The starting design is a 63-residue minibinder that lays one strand alongside a strand of its target, an HTH asnC-type domain-containing protein from Alphaproteobacteria, and rests a helix on the neighbouring sheet. All complexes here are computer models, and all binding outcomes are predictions drawn from them rather than measurements.

Target: MAAEGRDEELIGLLRLNARESVAGLARKLGLSRSTVQDRLRRLEESGVIAGYEVRLAAGERPGVRAIVLLEIDQRHAGGIANALKGTPEIETVYSVSGRYDLAVIAAAQTTDHLDKVLDRVLAVDGVKKSESAVILSTKLDRR

Starting binder: GRRWRWFRARYRYADGSEIEVAALRTSDPDMTLAEARELVARMLSVLLGEEVIIESLEEEVSR

The two are predicted to dock like this:
């Protein structure tokens, strides 16, 4: 077990406010400041806390997102998977059934950048057909 | 050169969310408006993990 019940409480407080002071965490947990600092260090060093991220409001995330459906030649599936894995703008790849073989989720800061990424995907050996849909506005993000 | 056709989709979640906007890009010169509507609805539902309703779909003129 990488985390214990008291570690879970500390992580829970950080989920609510990752910028909570050590003093605030200590008060809420009923622990000394040094104990909280030691636990934070342990969680970070062990990798239970892998890092911290900034969550931006939907309107402050100005990028564009797309879904691409790919029909592929299965004999090239490994090479296609490797190319997709090596493309940082690609967030998710699903294997799907039906007319298409893969569904690819991608994001970039601009439509020009995203178009270049998608064109690179289309150029991979074994990609036979694609259709892409690009989200242009996000007023509600349920993901 | 590759010729792309563009469609602008106005859509919402099935439970009545506000209208959102997406674009469909296709190289299929024969895609009908009905086919584009069905395809973009499926694509958006996959991307968003929930059923969406296409309120309107219009083909955009290039340039």
């Amino acid at each position: 077990m990488a985390a214990e019940g008291r570690d879970e409480e500390l992580i829970g407080l950080l989920r609510l406010n990752a910028r909570e002071s050590v003093a605030g965490l200590a008060r809420k947990l009923g622990l000394s400041r040094s104990t909280v600092q030691d636990r934070l260090r342990r969680l970070e060093e062990s990798g239970v806390i892998a890092g911290y991220e900034v969550r931006l409001a939907a309107g402050e995330r100005p990028g564009v997102r797309a879904i691409v459906l790919l029909e592929i030649d299965q004999r090239h599936a490994g090479g296609i998977a490797n190319a997709l894995k090596g493309t940082p703008e690609i967030e998710t790849v699903y294997s799907v059934s039906g007319r298409y073989d893969l569904a690819v989720i991608a994001a970039a800061q601009t439509t020009d950048h995203l178009d270049k990424v998608l064109d690179r995907v289309l150029a991979v050996d074994g990609v036979k057909k694609s259709e892409s849909a690009v989200i242009l506005s996000t007023k509600l993000d349920r993901r | 050169g590759r010729r792309w056709r563009w469609f602008r989709a106005r859509y919402r979640y099935a439970d009545g969310s506000e209208i959102e906007v997406a674009a469909l890009r296709t190289s299929d010169p024969d895609m009908t408006l009905a086919e584009a509507r069905e395809l973009v609805a499926r694509m958006l539902s996959v991307l968003l993990g929930e059923e969406v309703i296409i309120e309107s779909l219009e083909e955009e003129v290039s340039r």

Below, residues numbered 65 and above belong to the target, and the rest to the binder. The binder's Val21, Ala23 and Arg25 form backbone hydrogen bonds along the target between Ser132 and Ser137, and Arg25 adds a salt bridge to Asp119. From the helix, Met43 and Leu47 cover a hydrophobic patch made of Ile67, Leu69, Ile105 and Ile135.

Round 1 changes Arg2 to Glu, Glu20 to Val and Glu50 to Ile. Arg2 grazes Leu122, Glu20 hydrogen-bonds to Ser137 and the backbone of Lys139 and Leu140, and Glu50 pairs with Arg142. Predicted affinity is lower. Val20 makes only glancing contacts, and Arg142 loses its salt bridges to both Glu50 and Asp15, so lost polar contacts are the likely cost.

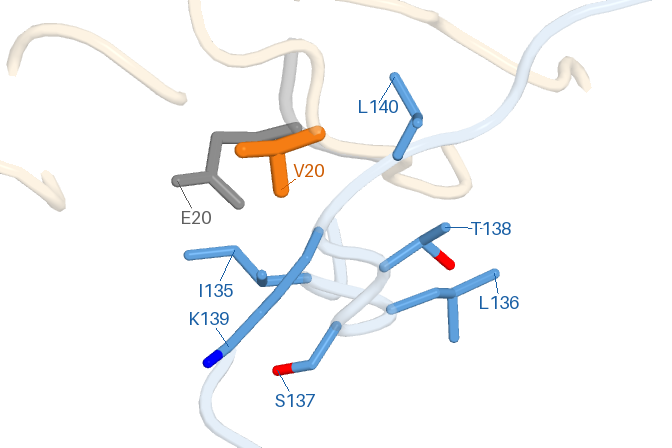
Glu20 to Val near Ser137 and Lys139, with the old side chain gray, the new one orange and target residues blue. Dashes in these pictures mark polar contacts in a single prediction; the text follows the consensus of the predictions, so the two can differ.

Round 2 tries Tyr11 to His, Tyr13 to Ser, Glu20 to Pro and Arg25 to Gln. Tyr11 brushes Ile135, Tyr13 lies against Leu140 and Arg142, Glu20 bonds to Ser137, and Arg25 pairs with Asp119. Predicted binding is sharply reduced, and no reliable pose emerges. Neutral glutamine cannot keep the salt bridge, though any of the four mutations may contribute.

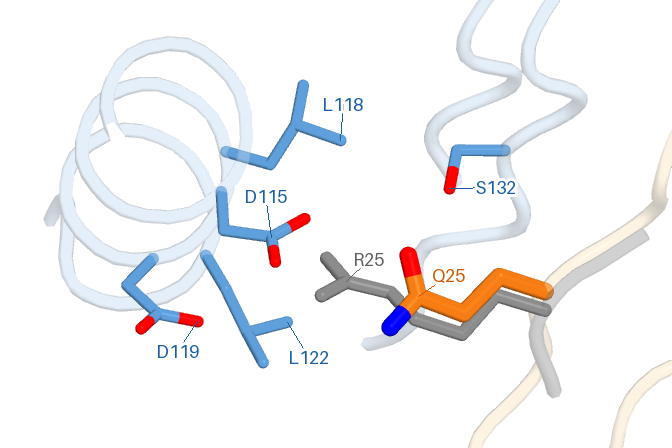
Arg25 to Gln beside Asp115 and Asp119.

Round 3 makes Ala23 to Gly and Arg25 to Glu in the pairing strand, plus Leu44 to Gly and Leu47 to Trp, both next to Ile135. Predicted affinity is far lower. The binder's placement becomes uncertain. Glycines may loosen strand and helix, glutamate may repel Asp119, and tryptophan may crowd the patch.

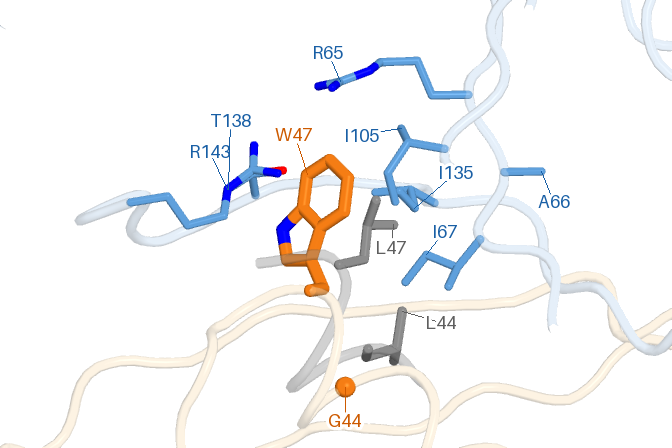
Leu47 to Trp and Leu44 to Gly near Ile67, Ile105 and Ile135.

Round 4 combines Glu20 to Pro, at the Ser137 contact, with Met43 to Leu, where methionine spans Ile67, Leu69 and Glu131 through Ala133. Predicted binding is improved, and this becomes the running best. The pose shifts: Leu43 meets Ile67, Leu69 and Val134, Pro20 has no lasting contact, and Arg2 reaches Leu122 and Lys129. The gain may come from this reseating, for which neither mutation alone can be credited.

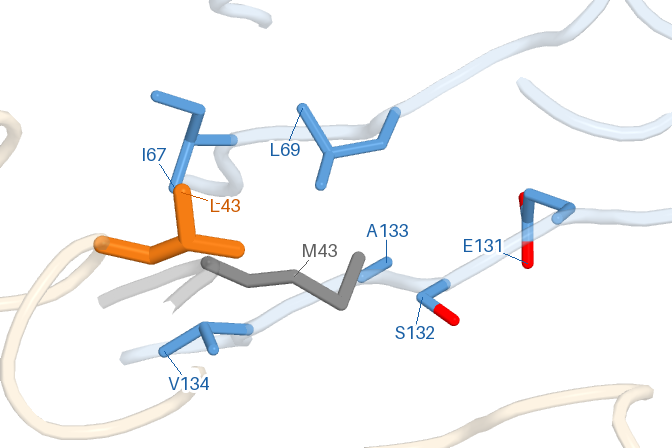
Met43 to Leu near Ile67, Leu69 and Val134.

Round 5 introduces Ser27 to Thr and Leu47 to Phe. Ser27 bonds to the backbone of Lys129 and Glu131, while Leu47 bonds to Arg65 through its backbone and covers Ile67 and Ile105. Predicted affinity is much lower. Phe47 stays on the patch, but the hydrogen bonds at both positions disappear and Val46 leaves Ile67, suggesting that this pose accommodates the added bulk poorly.

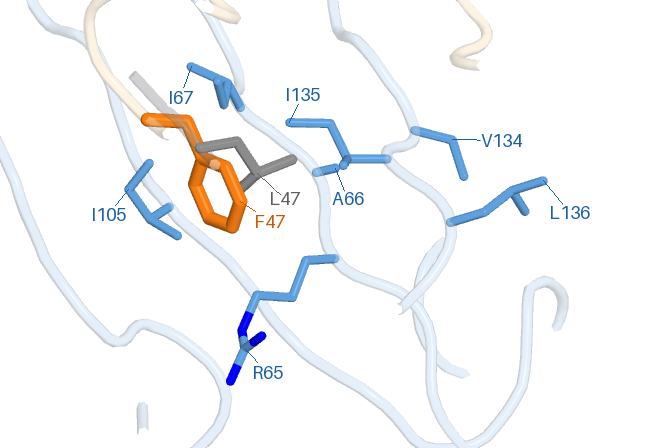
Leu47 to Phe among Arg65, Ile67 and Ile105.

Round 6 changes Leu24 to Val, Thr26 to Ser, Met31 to Gln and Leu39 to Gln. Thr26 hydrogen-bonds to Glu131 and Ser132, and the others only skim the target around Ser132. Predicted binding is greatly reduced. With no dependable pose, contacts offer no explanation, though losing hydrophobic bulk could weaken the binder's own fold.

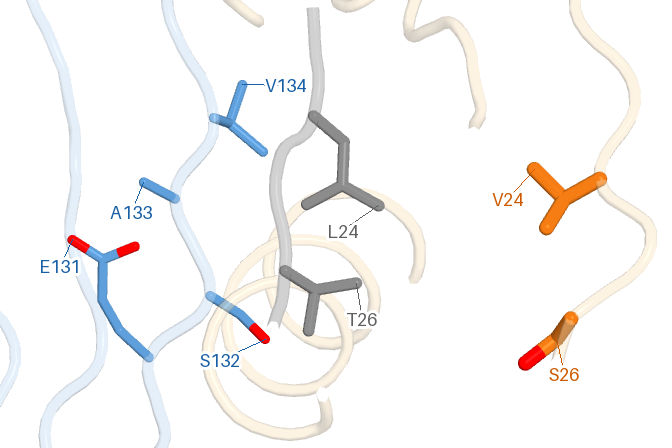
Leu24 to Val and Thr26 to Ser, laid onto the earlier pose near Glu131 and Ser132.

Round 7 pairs Tyr13 to Phe, now off the interface, with Leu43 to Met, where leucine touches Ile67, Leu69 and Val134. Predicted affinity comes out lower. Met43 recovers its original contacts and the pose shifts, restoring strand bonds at Ala23 and Arg25 but parting Arg2 from Lys129. That trade appears unfavourable here.

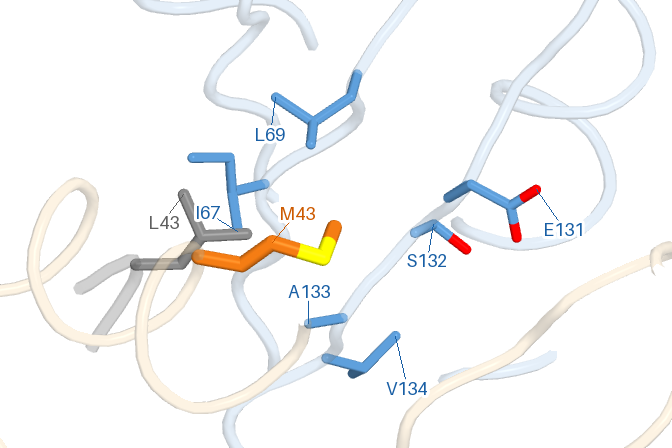
Leu43 to Met near Ile67, Leu69 and Glu131.

Round 8 tests Val21 to Glu, Ser27 to Thr and Leu47 to Phe. Val21 grazes Leu136, Ser27 bonds to Lys129 and Glu131, and Leu47 sits on the patch. The result is strongly reduced predicted binding. Glu21 finds no stable partner, Thr27 keeps only Glu131, and Phe47 extends to Arg143 as Val46 again leaves Ile67. The pair shared with round 5 is the likely cause.

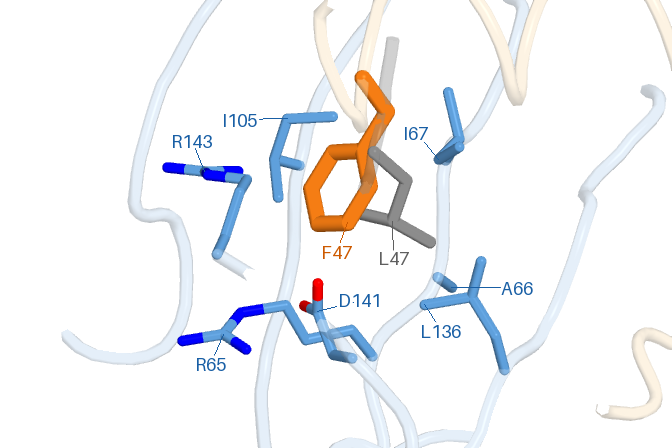
Leu47 to Phe near Ile67, Leu136 and Arg143.

Round 9 makes Trp4 to Val, Asp15 to Gly and Val61 to Tyr. Of these loop residues, only Trp4 steadily touches the target, at Leu122 and Glu131. Predicted affinity is higher, and all three mutations carry forward. In a shifted pose, Arg2 bonds to the backbone of Leu122 and Val127, and Trp6 meets Thr111. Val4 touches lightly and the other two make no steady contact, so the benefit is probably indirect.

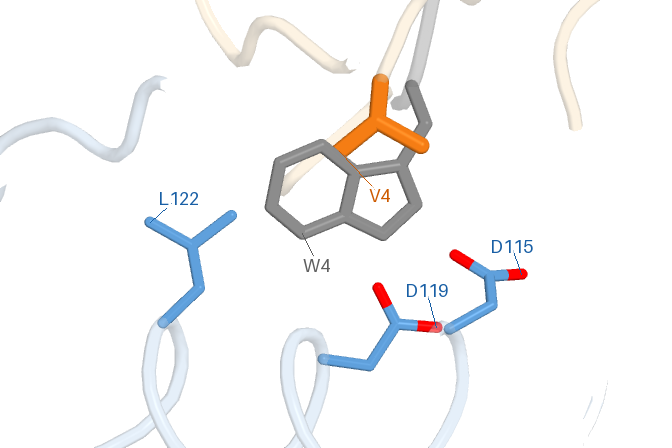
Trp4 to Val near Asp119 and Leu122, with the old binder laid onto the new pose.

Round 10 tries Arg2 to Tyr, Leu43 to Asn and Arg63 to Gln. Arg2 bonds to the backbone of Leu122, Val127 and Lys128, Leu43 covers Ile67 and Leu69, and Arg63 is free. Predicted binding is heavily reduced, with no trustworthy pose. Polar asparagine likely suits the hydrophobic patch poorly, and tyrosine cannot reproduce arginine's fan of hydrogen-bond donors.

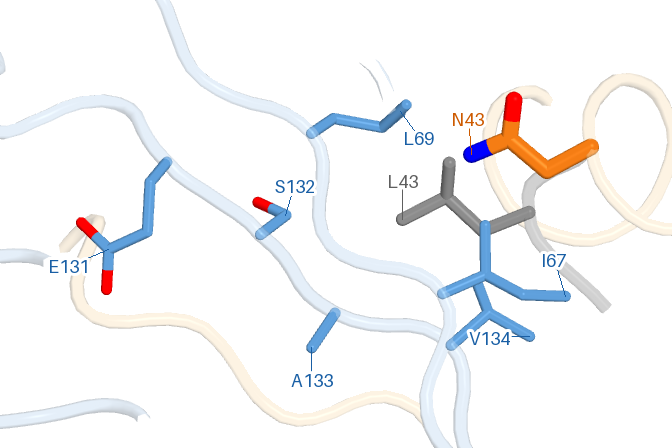
Leu43 to Asn beside Ile67 and Leu69.

Round 11 changes Arg2 to Ile at that same backbone site, Leu24 to Asn where it brushes Ser132, and Leu39 to His against Glu131. Predicted affinity is far lower. Asn24 gains hydrogen bonds to Glu131 and Ser132, and His39 stays on Glu131, but Ile2 keeps only its packing with Leu122. The new polar contacts apparently cannot offset what is lost.

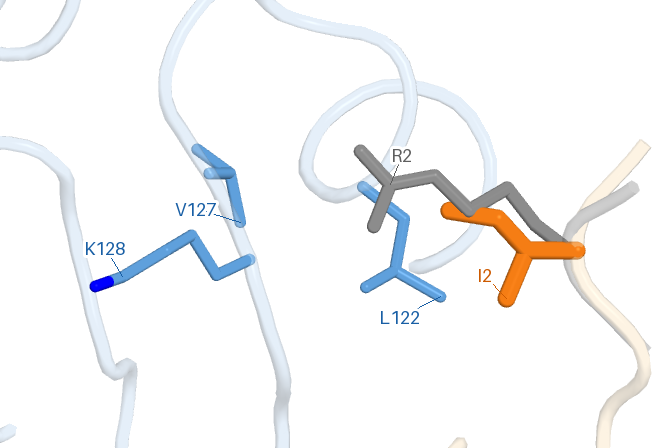
Arg2 to Ile near Leu122, Val127 and Lys128.

Round 12 brings Ala22 to Met, Ala23 to Pro, Met31 to Ile and Leu44 to Ile. Ala23 pairs its backbone with Val134, Leu44 rests on Ala133, and the others touch lightly. Predicted binding is much reduced, and the complex has no clear arrangement. Proline lacks an amide hydrogen and probably disrupts the strand pairing.

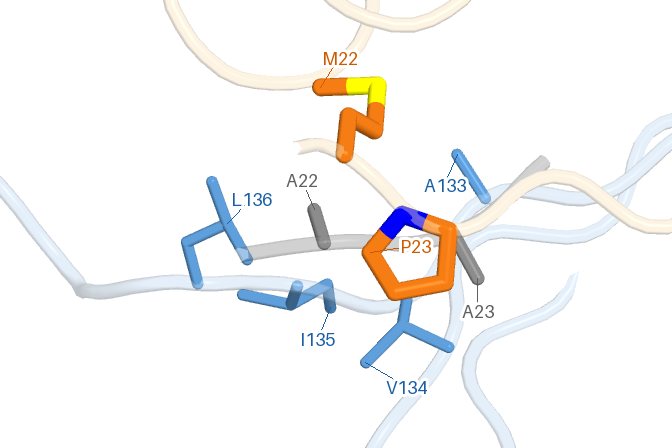
Ala23 to Pro and Ala22 to Met alongside Val134 and Ile135.

Round 13 makes Ser27 to Asp and Leu43 to Lys. Ser27 lies against Leu122 and bonds to the Ser130 backbone, while Leu43 covers Ile67 and Leu69. Predicted affinity is markedly lower, without a reliable pose. Both mutations put charge against hydrophobic side chains, where shedding water is likely costly.

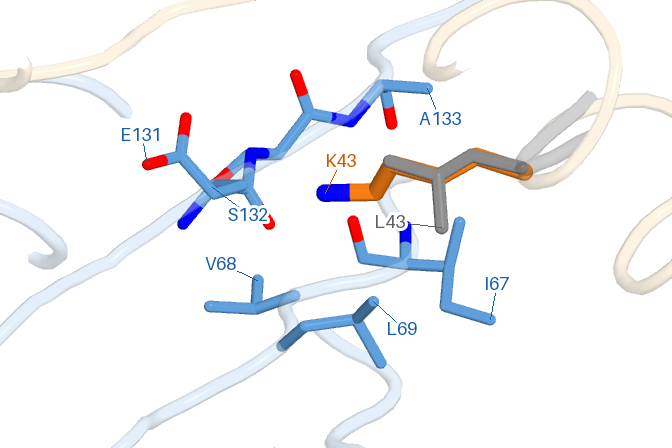
Leu43 to Lys, laid onto the earlier pose near Ile67 and Leu69.

Round 14 tests Val4 to Ala, Val40 to Thr and Leu43 to Phe. Val4 skims the helix bearing Asp119, Val40 grazes Ala133, and Leu43 sits between Ile67 and Ala133. Predicted binding is severely reduced. The binder cannot be placed with confidence; a rigid ring may fit poorly at position 43, though the valine replacements could also matter.

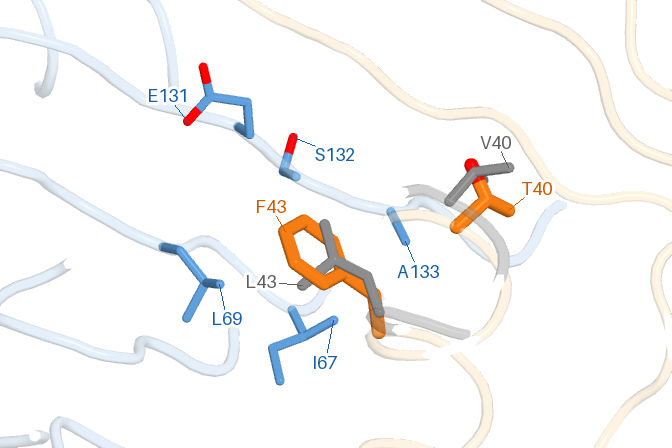
Leu43 to Phe and Val40 to Thr near Ile67, Leu69 and Ala133.

Round 15 changes Thr26 to Val, Ser27 to Ala and Ala36 to Leu. Thr26 bonds to Glu131 and Ser27 to Ser130, while Ala36 is off the interface. Predicted affinity is much lower. Val26 and Ala27 retain only faint contacts and Leu36 adds none, which points to the missing hydroxyl groups.

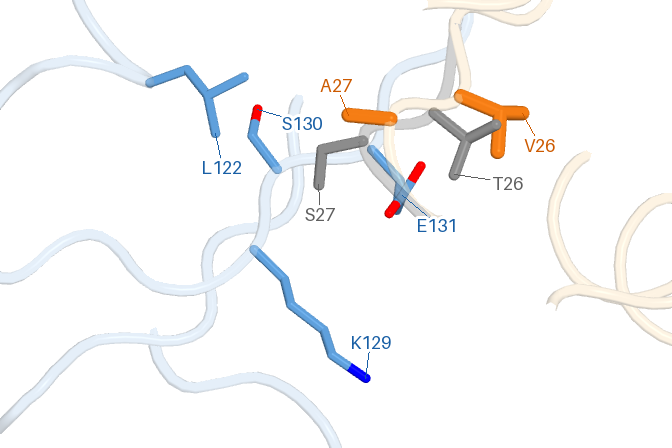
Ser27 to Ala and Thr26 to Val near Ser130 and Glu131.

Round 16 combines Val21 to Glu, Leu43 to Met, Leu47 to Phe and Ser62 to Pro. Both leucines contact Ile67, whereas Val21 and Ser62 have no steady partner. Predicted binding is improved, giving a new running best. Glu21 pairs its backbone with Leu136, Met43 adds Glu131, Phe47 adds Ile105, and Pro62 rests on Leu136. Tyr61 now touches Thr111 and hydrogen-bonds to Asp112. Three of these mutations appeared in earlier losing variants, so their value seems to depend on the pose and on accompanying changes.

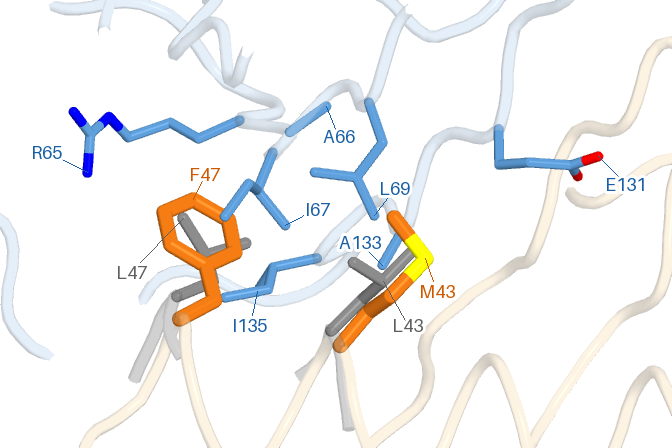
Leu47 to Phe and Leu43 to Met near Ile67, Leu69 and Ile135.

Round 17 tries Arg2 to Gln, Arg25 to Asn and Tyr61 to Phe. Arg2 holds the backbone around Val127, Arg25 forms salt bridges with Asp115 and Asp119, and Tyr61 bonds to Asp112. Predicted affinity is far lower, and no convincing pose remains. Shorter neutral amides probably cannot replace the arginines, and phenylalanine lacks tyrosine's hydroxyl.

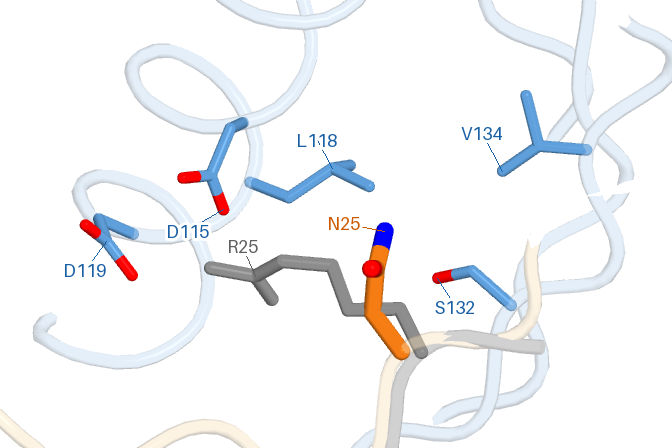
Arg25 to Asn, laid onto the earlier pose near Asp115 and Asp119.

Round 18 makes Glu21 to Asp and Ser27 to Thr, at residues paired with Leu136 and Ser130 respectively. Predicted binding is essentially unchanged, and the running best stays. Both replacements keep their contacts, although Arg2 loses its packing with Leu122. The tolerance plausibly arises because position 21 bonds through its backbone and threonine retains a hydroxyl.

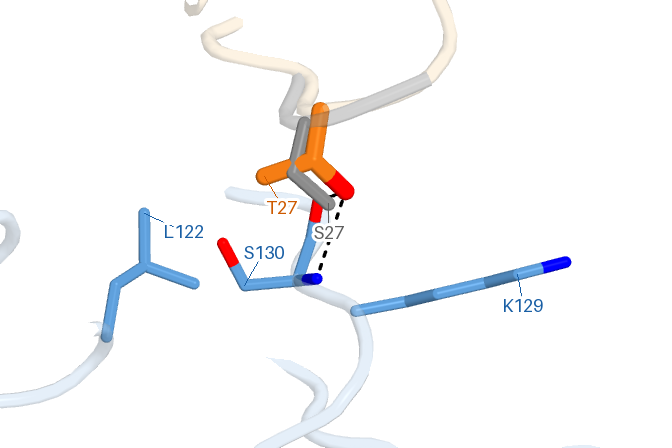
Ser27 to Thr beside Leu122 and Ser130.

Round 19 changes Ser27 to Ala at Ser130, Phe47 to Leu on the hydrophobic patch, and Tyr61 to Asn at Thr111 and Asp112. Predicted binding is greatly reduced. Leu47 keeps most of the patch, but Ala27 and Asn61 disengage, and Arg2 loses Val127 and Lys128. These losses in the loops may matter more than the smaller helix side chain.

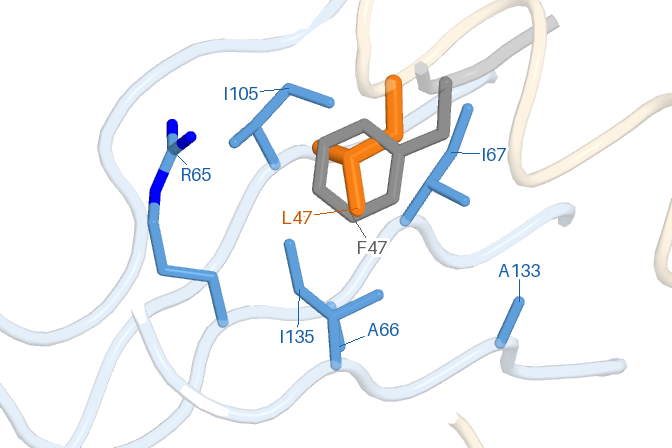
Phe47 to Leu among Arg65, Ile67 and Ile105.

The best design overall comes from round 16, building on rounds 4 and 9, and its predicted affinity is far higher than that of the start. It carries Val4, Gly15, Pro20, Glu21, Phe47, Tyr61 and Pro62, with Met43 restored, and its interface is modelled with confidence.

Final binder: GRRVRWFRARYRYAGGSEIPEAALRTSDPDMTLAEARELVARMLSVFLGEEVIIESLEEEYPR

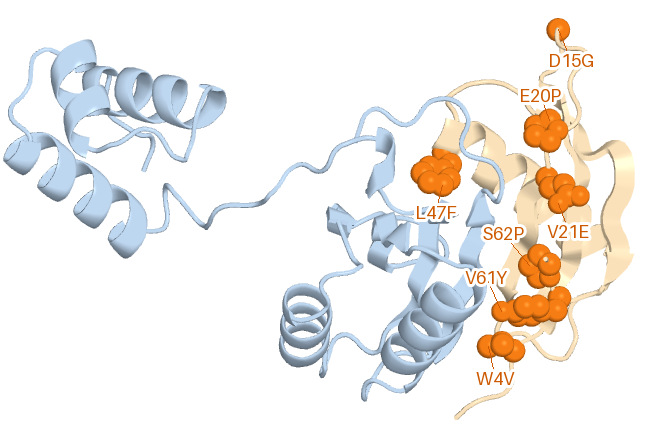
The whole final complex, with the target pale blue, the binder pale orange and side chains that differ from the start as orange spheres.

Since every round changes several residues, preferences at single positions are inferences. The predictions favour a binder whose backbone, at positions 21, 23, 25 and 27, pairs with the target from Leu136 back to Ser130. They favour arginine at 25 for Asp115 and Asp119, arginine at 2 for the backbone around Val127, and small hydroxyl-bearing side chains at 26 and 27. On the Ile67 patch they favour methionine or leucine at 43 and phenylalanine or leucine at 47, the choice depending on the rest of the design. Tyr61 and Pro62 extend the interface at Asp112 and Leu136. The predictions disfavour proline or glycine in the middle of the pairing strand, polar, charged or aromatic residues at 43, and the loss of either arginine or of the hydroxyls at 26, 27 and 61.